# Fitting an antibody to a site of mixed charge and hydrophobicity

How can a binder cover nonpolar surface without burying the charges beside it unpaired? The chosen site on 2-iminobutanoate/2-iminopropanoate deaminase from Aeromonas schubertii poses this problem, mixing lysines and carboxylates with hydrophobic helix and loop residues.

Target sequence: MVAGGVKEQAEQCLKNIKAIIESVDHVIDDVVKVNVFLKNIEDIDAVNEVYATFFPGGVPARRIVGVSALPKDALVQIDVVVSNAEGTPPQA

Starting antibody Fv: VH: EVQLVESGGGLVQPGGSLRLSCAASGFDFYYSGIHWVRQAPGKGLEWVASIYIGWGLIYYADSVKGRFTISADTSKNTAYLQMNSLRAEDTAVYYCARDEFDPDTGENTLAYWGQGTLVTVSS VL: DIQMTQSPSSLSASVGDRVTITCRASQSINRNLAWYQQKPGKAPKLLIYSASTLQSGVPSRFSGSRSGTDFTLTISSLQPEDFATYYCQQRHRGLLTFGQGTKVEIK

The predicted pose of the binder on its target:
Amino acid sequence: MVAGGVKEQAEQCLKNIKAIIESVDHVIDDVVKVNVFLKNIEDIDAVNEVYATFFPGGVPARRIVGVSALPKDALVQIDVVVSNAEGTPPQA
Amino acid sequence: EVQLVESGGGLVQPGGSLRLSCAASGFDFYYSGIHWVRQAPGKGLEWVASIYIGWGLIYYADSVKGRFTISADTSKNTAYLQMNSLRAEDTAVYYCARDEFDPDTGENTLAYWGQGTLVTVSS
Amino acid sequence: DIQMTQSPSSLSASVGDRVTITCRASQSINRNLAWYQQKPGKAPKLLIYSASTLQSGVPSRFSGSRSGTDFTLTISSLQPEDFATYYCQQRHRGLLTFGQGTKVEIK
């Protein structure tokens, strides 16, 4: 059971994601897509508050989906797609 | 209303230290990005350091790395810039700034700035 | 390391003129470029972000555009309150970089 309100749960999701990304020698800026699943769609503003500064270089493409239920009666679940740091041009 | 108030500037000798404070109000400090930007007299803007408080992400400009330390105290809603081994080229007005998030573009920008505090490094 | 080359360093213009200021990034960056206005003794004020998105409360005579690594701020008809210094700024992998500034002066 995930404890806390939607903001605390979103923070924990993002901390877990950060740990996973760093364990495979990537950085947050390598994230190219974010999926947010909400039990209550009206919680989106609260999640945005938590999330806004997780991506210092800007938030990648984001999908937000309302769902009828989540595992362990969670209020929010977040997953990400990580890519190589492509799009950086060859050094000048 | 969002407010950022810098303090702690003053006159210091080369090699000395100062700690700047950025007192914040009107927003959720824990989930914020706070930035220090300086401007030497008659010169342009130079980014110094950033802290993303709840995430523990910290970044420094190469010019200050190893000499300056950014930190935050969430119980006081205050960010700090500890400046050690000060040099004449560190003379500047130091601004703190706070990100504002636009969910439509997915970007943070420096939409909120304090009034600045002057640091003078001189013999 | 991203360097921003801003040009010109200064320009003189009359009220009503069209003014164009350019920043060139040393490498390809996404649209993570912002423009700021600063008047003497004041903190910078955000004008444009994401290369072309106008900040709330900023007059529509300000616009921004991008072509590759070149970013442009345009003031379509200069007003007396627009005489100021303008800075571009980018953010890349957590590092922020400002251009050196463009001073817009009367005549």

Structures and outcomes here are computed rather than measured, each effect being inferred from a predicted interface. Numbering is sequential along each chain, not by an antibody convention. Each variant is compared with the parent, the best design so far.

## 1. Heavy-chain Y30R/Y31F and light-chain S28A

In CDR-H1, Y30 hydrogen-bonds to target E11 and K15, while Y31 bonds to E11 and lies against K7, E49 and V50. Light-chain S28 has no lasting contact. The variant is predicted to bind about as well as the parent, which stays.

R30 forms a salt bridge with target E8 but approaches the like-charged K7. F31 loses the hydroxyl bond yet rests on E11 and V50. Gains and losses may cancel.

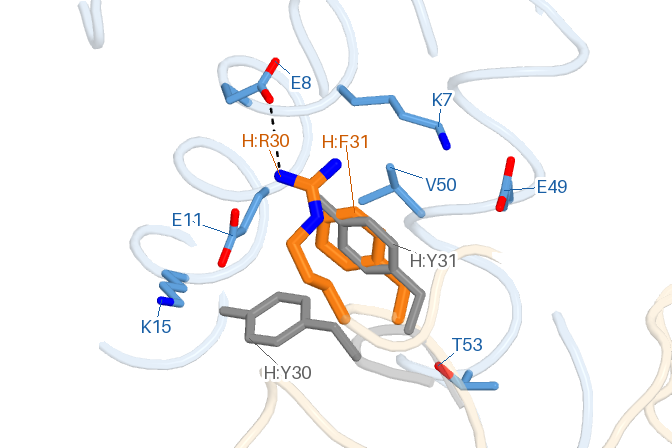
Heavy-chain Y30R/Y31F near target K7, E8, E11 and V50, with old side chains gray, new ones orange and target residues blue. Only one of the repeated predictions is pictured each time, with dashes for its possible hydrogen bonds; the text goes by what most predictions agree on, which may be fewer bonds.

## 2. Light-chain R93S

R93, in CDR-L3, contacts target D29 and forms a salt bridge with D30. With serine, the modelled grip is essentially unchanged, and arginine stays.

S93 keeps the backbone bond to D29 and adds a side-chain hydrogen bond, perhaps offsetting the lost ion pair.

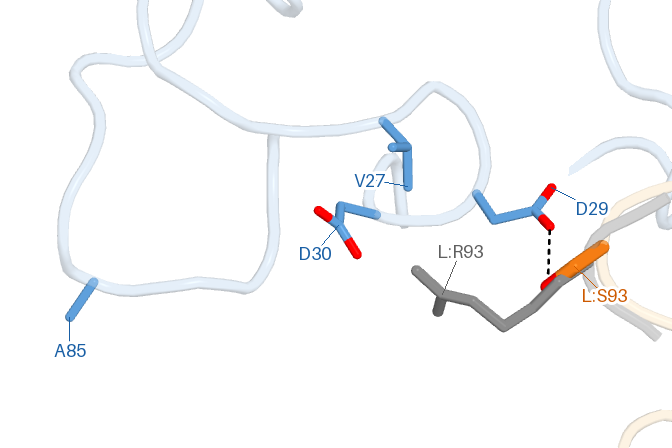
Light-chain R93S beside target D29 and D30.

## 3. Heavy-chain W55F/Y59F

In CDR-H2, W55 lies among target E11, L14, K15, V50, T53 and F54, hydrogen-bonding to T53. Y59 rests on target P56. The mutations strengthen predicted binding, and this variant becomes the parent.

Both phenylalanines keep the nonpolar contacts, although the bonds from heavy-chain positions 55 and 31 to T53 disappear. Smaller, less polar rings may fit better, but neither mutation can be credited alone.

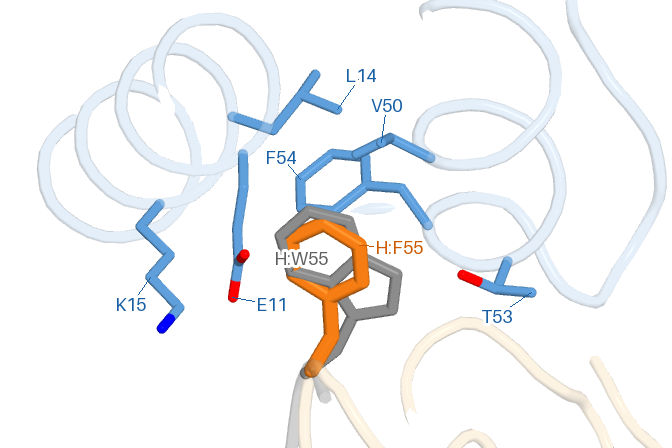
Heavy-chain W55F among target E11, L14, K15, V50, T53 and F54.

## 4. Heavy-chain G54S

G54 only grazes target E11 and K15. The serine variant is expected to bind much like the parent and is not kept.

S54 hydrogen-bonds to target T53. A new bond need not help, since the hydroxyl must give up water to form it.

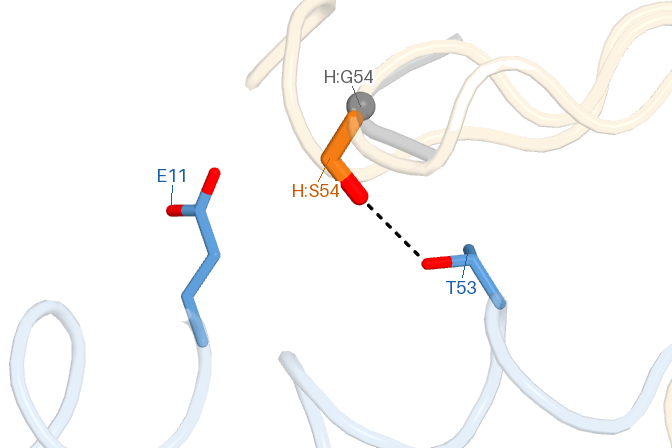
Heavy-chain G54S near target E11 and T53.

## 5. Heavy-chain D28P/Y52H/F101L

D28 pairs with target K7 near the like-charged E49. Y52 covers target T53 and P56, and F101, in CDR-H3, covers N48, A52 and V59. The predicted grip loosens greatly, so the parent stands.

No reliable bound arrangement emerges. Losing two large rings is a plausible cause, though proline could also distort CDR-H1.

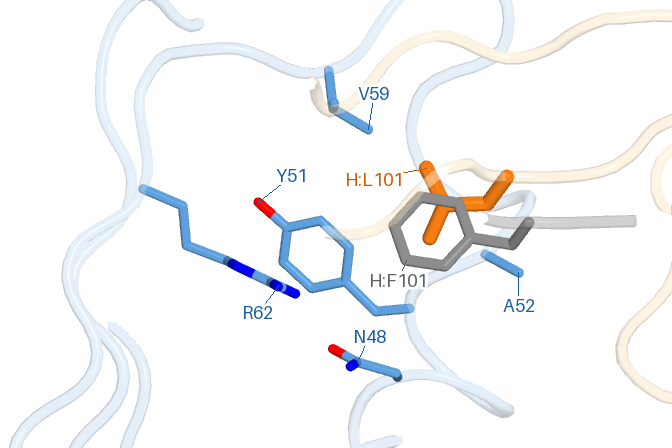
Heavy-chain F101L with target N48, Y51, A52 and V59.

## 6. Heavy-chain Y52E/G54L/L57T

Y52 and L57 both touch target P56, with L57 also reaching I28, while G54 skims E11 and K15. These mutations sharply reduce predicted binding and are discarded.

The complex cannot be modelled with confidence. Polar replacements may suit the proline surface poorly, or leucine may crowd position 54.

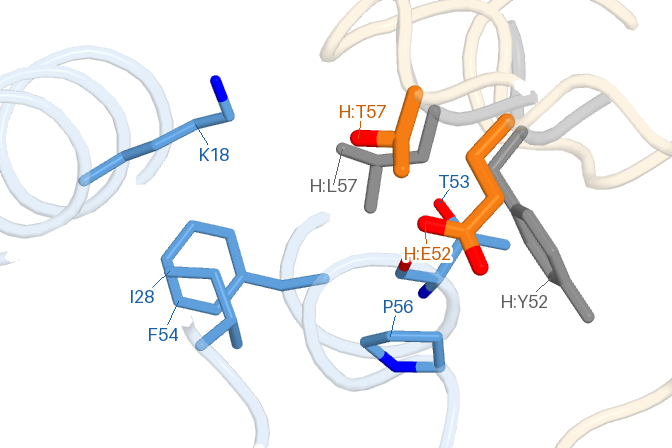
Heavy-chain Y52E/L57T with target I28, T53 and P56.

## 7. Heavy-chain G54S/E100Q/N108L

G54 sits at the edge of target E11 and K15. In CDR-H3, E100 has no persistent contact, and N108 hydrogen-bonds to the backbone of target A52. The variant is predicted to bind better and becomes the parent.

S54 makes only light contact, Q100 still makes none that lasts, and L108 brushes target A52, T53 and P56. Since G54S alone was neutral, the gain probably involves the removed charge, the added hydrophobicity or the combination. The contacts do not settle which.

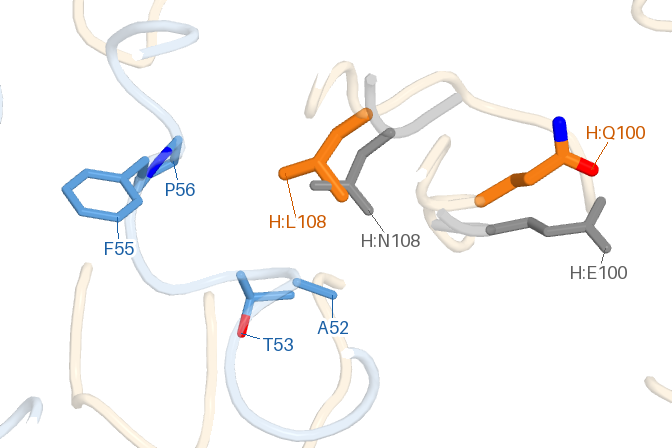
Heavy-chain E100Q/N108L near target A52, T53 and P56.

## 8. Heavy-chain F101I

F101 now lies against target N48, Y51 and A52. With isoleucine, the computed grip is far weaker, and phenylalanine stays.

I101 touches E49 and A52 but loses N48 and Y51. This single mutation suggests that hydrophobicity is not enough: the surface seems to need the reach and flat face of a ring.

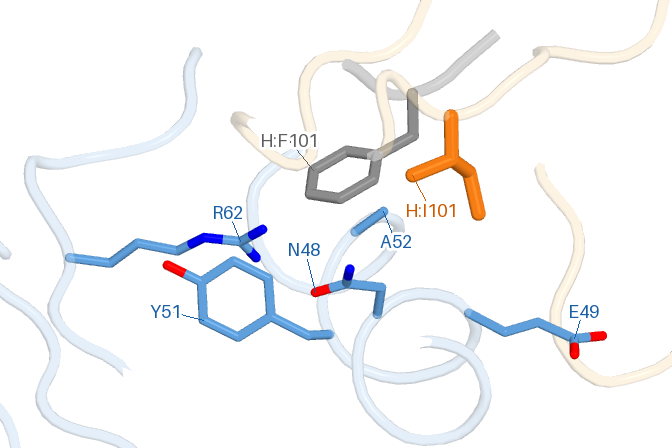
Heavy-chain F101I beside target N48, E49, Y51 and A52.

## 9. Heavy-chain F55P

F55 contacts target E11, L14, K15, V50 and F54. Proline improves predicted binding and is carried forward.

P55 covers only T53 and F54, but heavy-chain S54 now hydrogen-bonds to target E11 and, through a backbone bond, K15. Heavy-chain L108 also settles onto target P56. Proline restricts the backbone and may hold CDR-H2 in a shape that lets serine reach its partners.

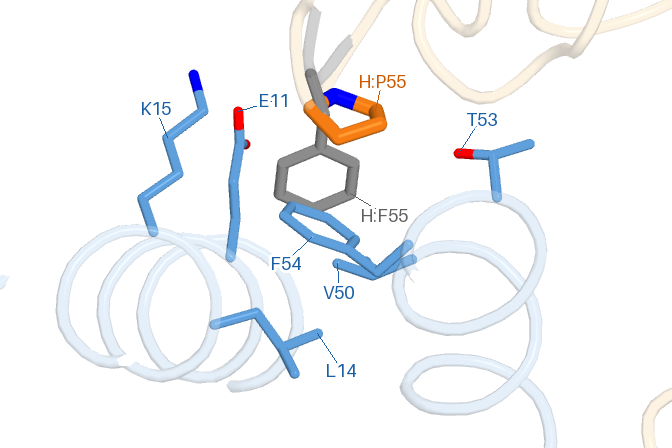
Heavy-chain F55P with target E11, K15, T53 and F54.

## 10. Heavy-chain Y31I/L57I and light-chain H92Y

Y31 lies along target K7, E49 and V50 and bonds to E11. L57 touches target K18 and P56, and light-chain H92 grazes G57. The variant is expected to bind far less well, so the parent remains.

Both isoleucines keep the nonpolar contacts, while Y92 has no lasting partner. The bonds from position 31 to E11 and from heavy-chain S54 to K15 vanish, as does the salt bridge from light-chain R93 to target D29. Together these losses may explain the decline.

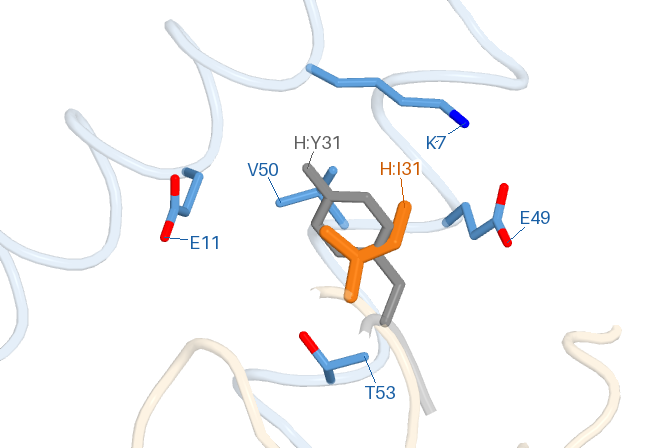
Heavy-chain Y31I near target K7, E11, E49 and V50.

## 11. Heavy-chain Y31W/L57F

Larger rings replace Y31, the partner of target E11, and L57, which spans target K18 and P56. The modelled grip stays about the same, and the parent is retained.

W31 covers K7, E11, E49 and V50 without the hydrogen bond, and F57 extends to target I28 and F54. As in variant 1, a ring at position 31 appears tolerable even without its hydroxyl.

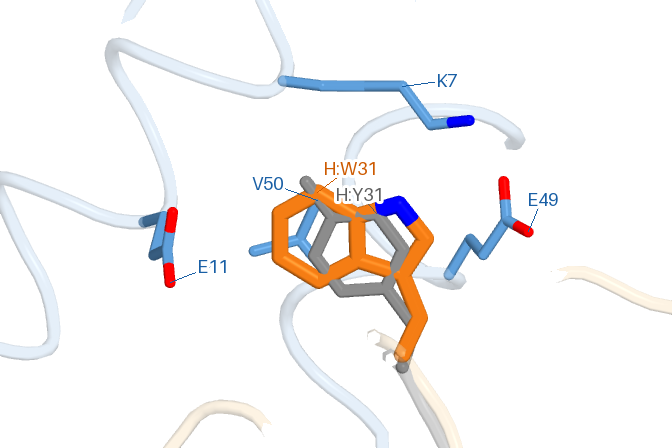
Heavy-chain Y31W against target K7, E11, E49 and V50.

## 12. Heavy-chain Y31L/F101M

Y31 spans target K7, E11, E49 and V50, and F101 spans N48, Y51 and A52. Replacing both greatly reduces predicted binding, and the variant is dropped.

L31 loses K7 and E11. M101 loses Y51, as isoleucine did, and the backbone bond from heavy-chain P103 to target R62 breaks. Either missing ring could be responsible.

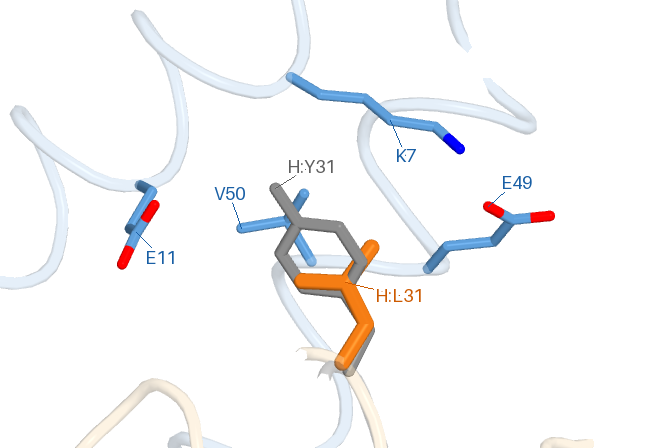
Heavy-chain Y31L near target K7, E11, E49 and V50.

## 13. Heavy-chain Y31W/S54K/G106I

Y31 and S54 both bond to target E11, S54 also bonds to K15, and G106 skirts V59. The variant is predicted to bind far worse and is set aside.

No dependable complex is obtained. Because W31 was tolerated in variant 11, suspicion falls on lysine near target K15 or on isoleucine replacing a flexible loop glycine.

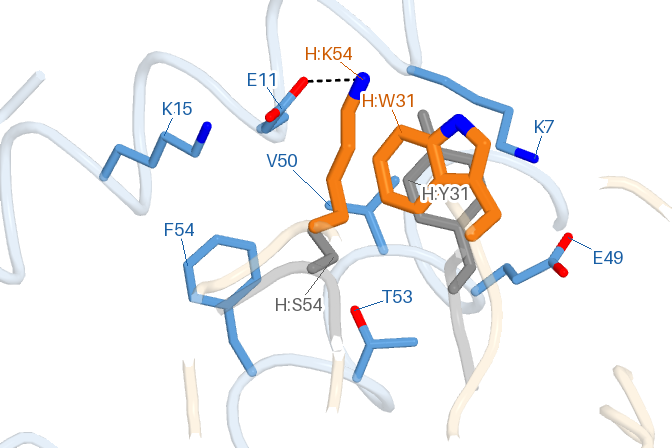
Heavy-chain Y31W/S54K with target K7, E11 and K15.

## 14. Heavy-chain Y52P/S54G/P103A

Y52 covers target T53 and P56, S54 bonds to E11 and K15, and P103 makes a backbone bond to R62. The computed grip slackens greatly, leaving the parent in place.

A103 preserves its bond, but P52 misses P56 and G54 loses its partners. The damage therefore probably lies in CDR-H2.

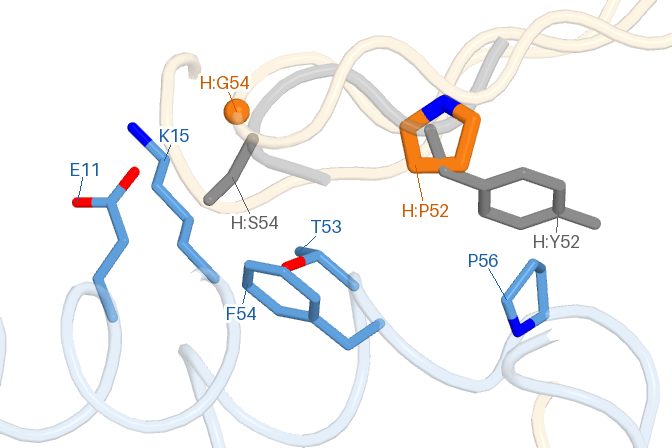
Heavy-chain Y52P/S54G near target E11, K15, T53 and P56.

## 15. Heavy-chain Y52W/L57E

Y52 and L57 share target P56, with Y52 also touching T53 and L57 touching K18. The mutations lower predicted binding steeply and are not adopted.

W52 keeps its contacts. E57 forms a salt bridge with K18 but leaves P56 and approaches target E22. Heavy-chain Y30 and S54 lose their bonds to target K15, suggesting a wider shift in fit.

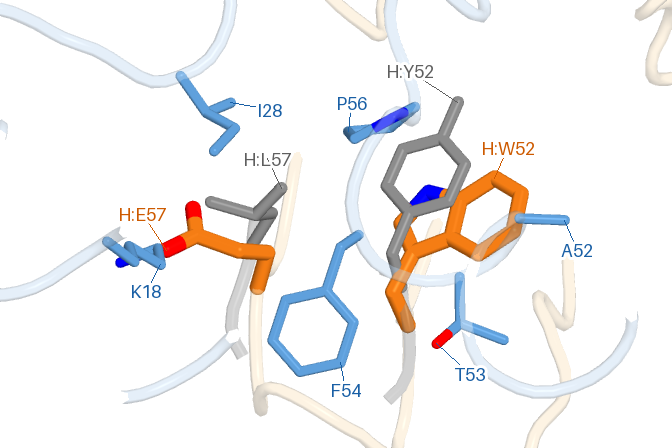
Heavy-chain Y52W/L57E near target K18, T53 and P56.

## 16. Heavy-chain L57E

Here only L57, between target K18 and P56, changes. The variant is expected to bind worse, and leucine stays.

E57 again pairs with K18, apparently too little compensation for uncovering P56 and nearing the like-charged E22. The loss is smaller than in variant 15, implying that Y52W carried an additional cost there.

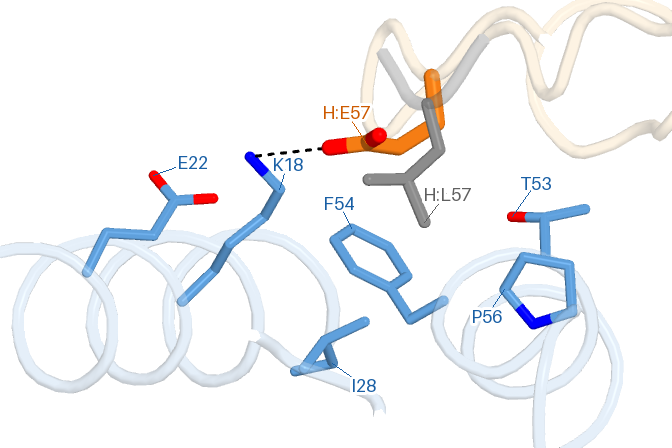
Heavy-chain L57E with target K18, E22 and P56.

## 17. Heavy-chain D28E/Y31V and light-chain H92N

D28 lies near target E49, Y31 reaches K7, E11, E49 and V50, and light-chain H92 grazes G57. The modelled grip becomes much looser, and the parent is kept.

E28 gains a salt bridge with K7, and N92 still grazes G57. V31 loses K7 and E11, while heavy-chain Y30 loses its bonds to E11 and K15. A ring at position 31 may help seat the whole loop.

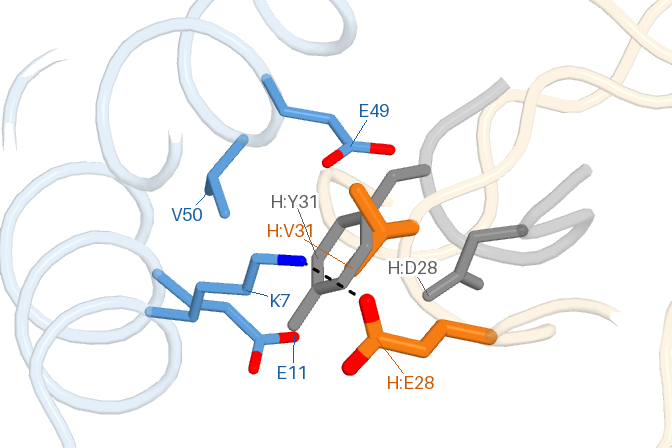
Heavy-chain D28E/Y31V near target K7, E11, E49 and V50.

## 18. Heavy-chain P55L

P55 rests on target T53 and F54. Leucine greatly weakens predicted binding, so proline stays.

L55 touches K15 and F54, and heavy-chain S54 loses its bond to target E11. Since both phenylalanine and leucine fall short of proline, loop shape probably matters more here than hydrophobic bulk.

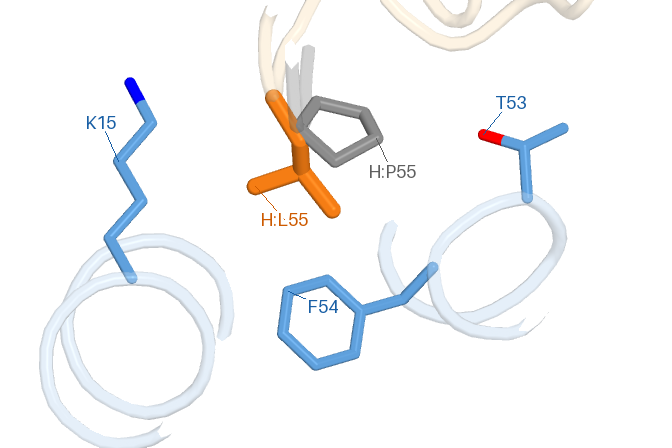
Heavy-chain P55L beside target K15, T53 and F54.

## What the target wants

The best design is variant 9, carrying heavy-chain G54S/W55P/Y59F/E100Q/N108L. Its interface is modelled with confidence, and it is predicted to bind far better than the starting antibody.

Final sequence: VH: EVQLVESGGGLVQPGGSLRLSCAASGFDFYYSGIHWVRQAPGKGLEWVASIYISPGLIFYADSVKGRFTISADTSKNTAYLQMNSLRAEDTAVYYCARDQFDPDTGELTLAYWGQGTLVTVSS VL: DIQMTQSPSSLSASVGDRVTITCRASQSINRNLAWYQQKPGKAPKLLIYSASTLQSGVPSRFSGSRSGTDFTLTISSLQPEDFATYYCQQRHRGLLTFGQGTKVEIK

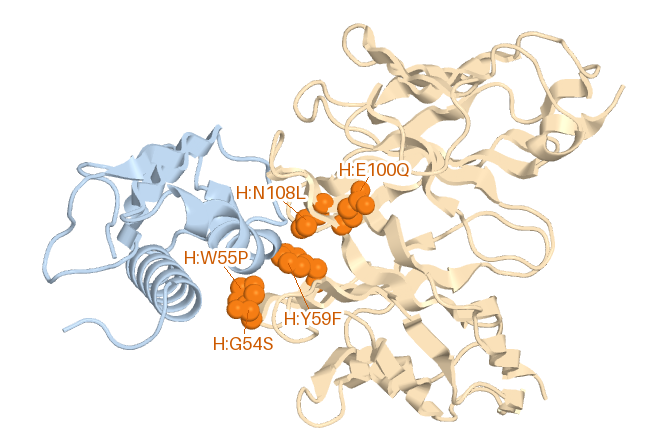
The final complex, with the target pale blue, the binder pale orange and side chains that differ from the start as orange spheres.

The predictions favor hydrogen-bonding partners for target E11 and K15, supplied by heavy-chain Y30, Y31 and S54, with proline at position 55 apparently positioning the serine. They favor phenylalanine at heavy-chain 101, against target N48, Y51 and A52. An aromatic ring also seems preferred at heavy-chain 31, although that evidence comes only from combined mutations.

Around target P56, the models favor uncharged, largely nonpolar cover from heavy-chain Y52, L57, F59 and L108. Light-chain R93 pairs with target D29 but appears replaceable by serine.

The predictions argue against aliphatic replacements at heavy-chain 31 and 101, bulky side chains at 54 and 55, replacing Y52, and trading the nonpolar contact at 57 for a salt bridge.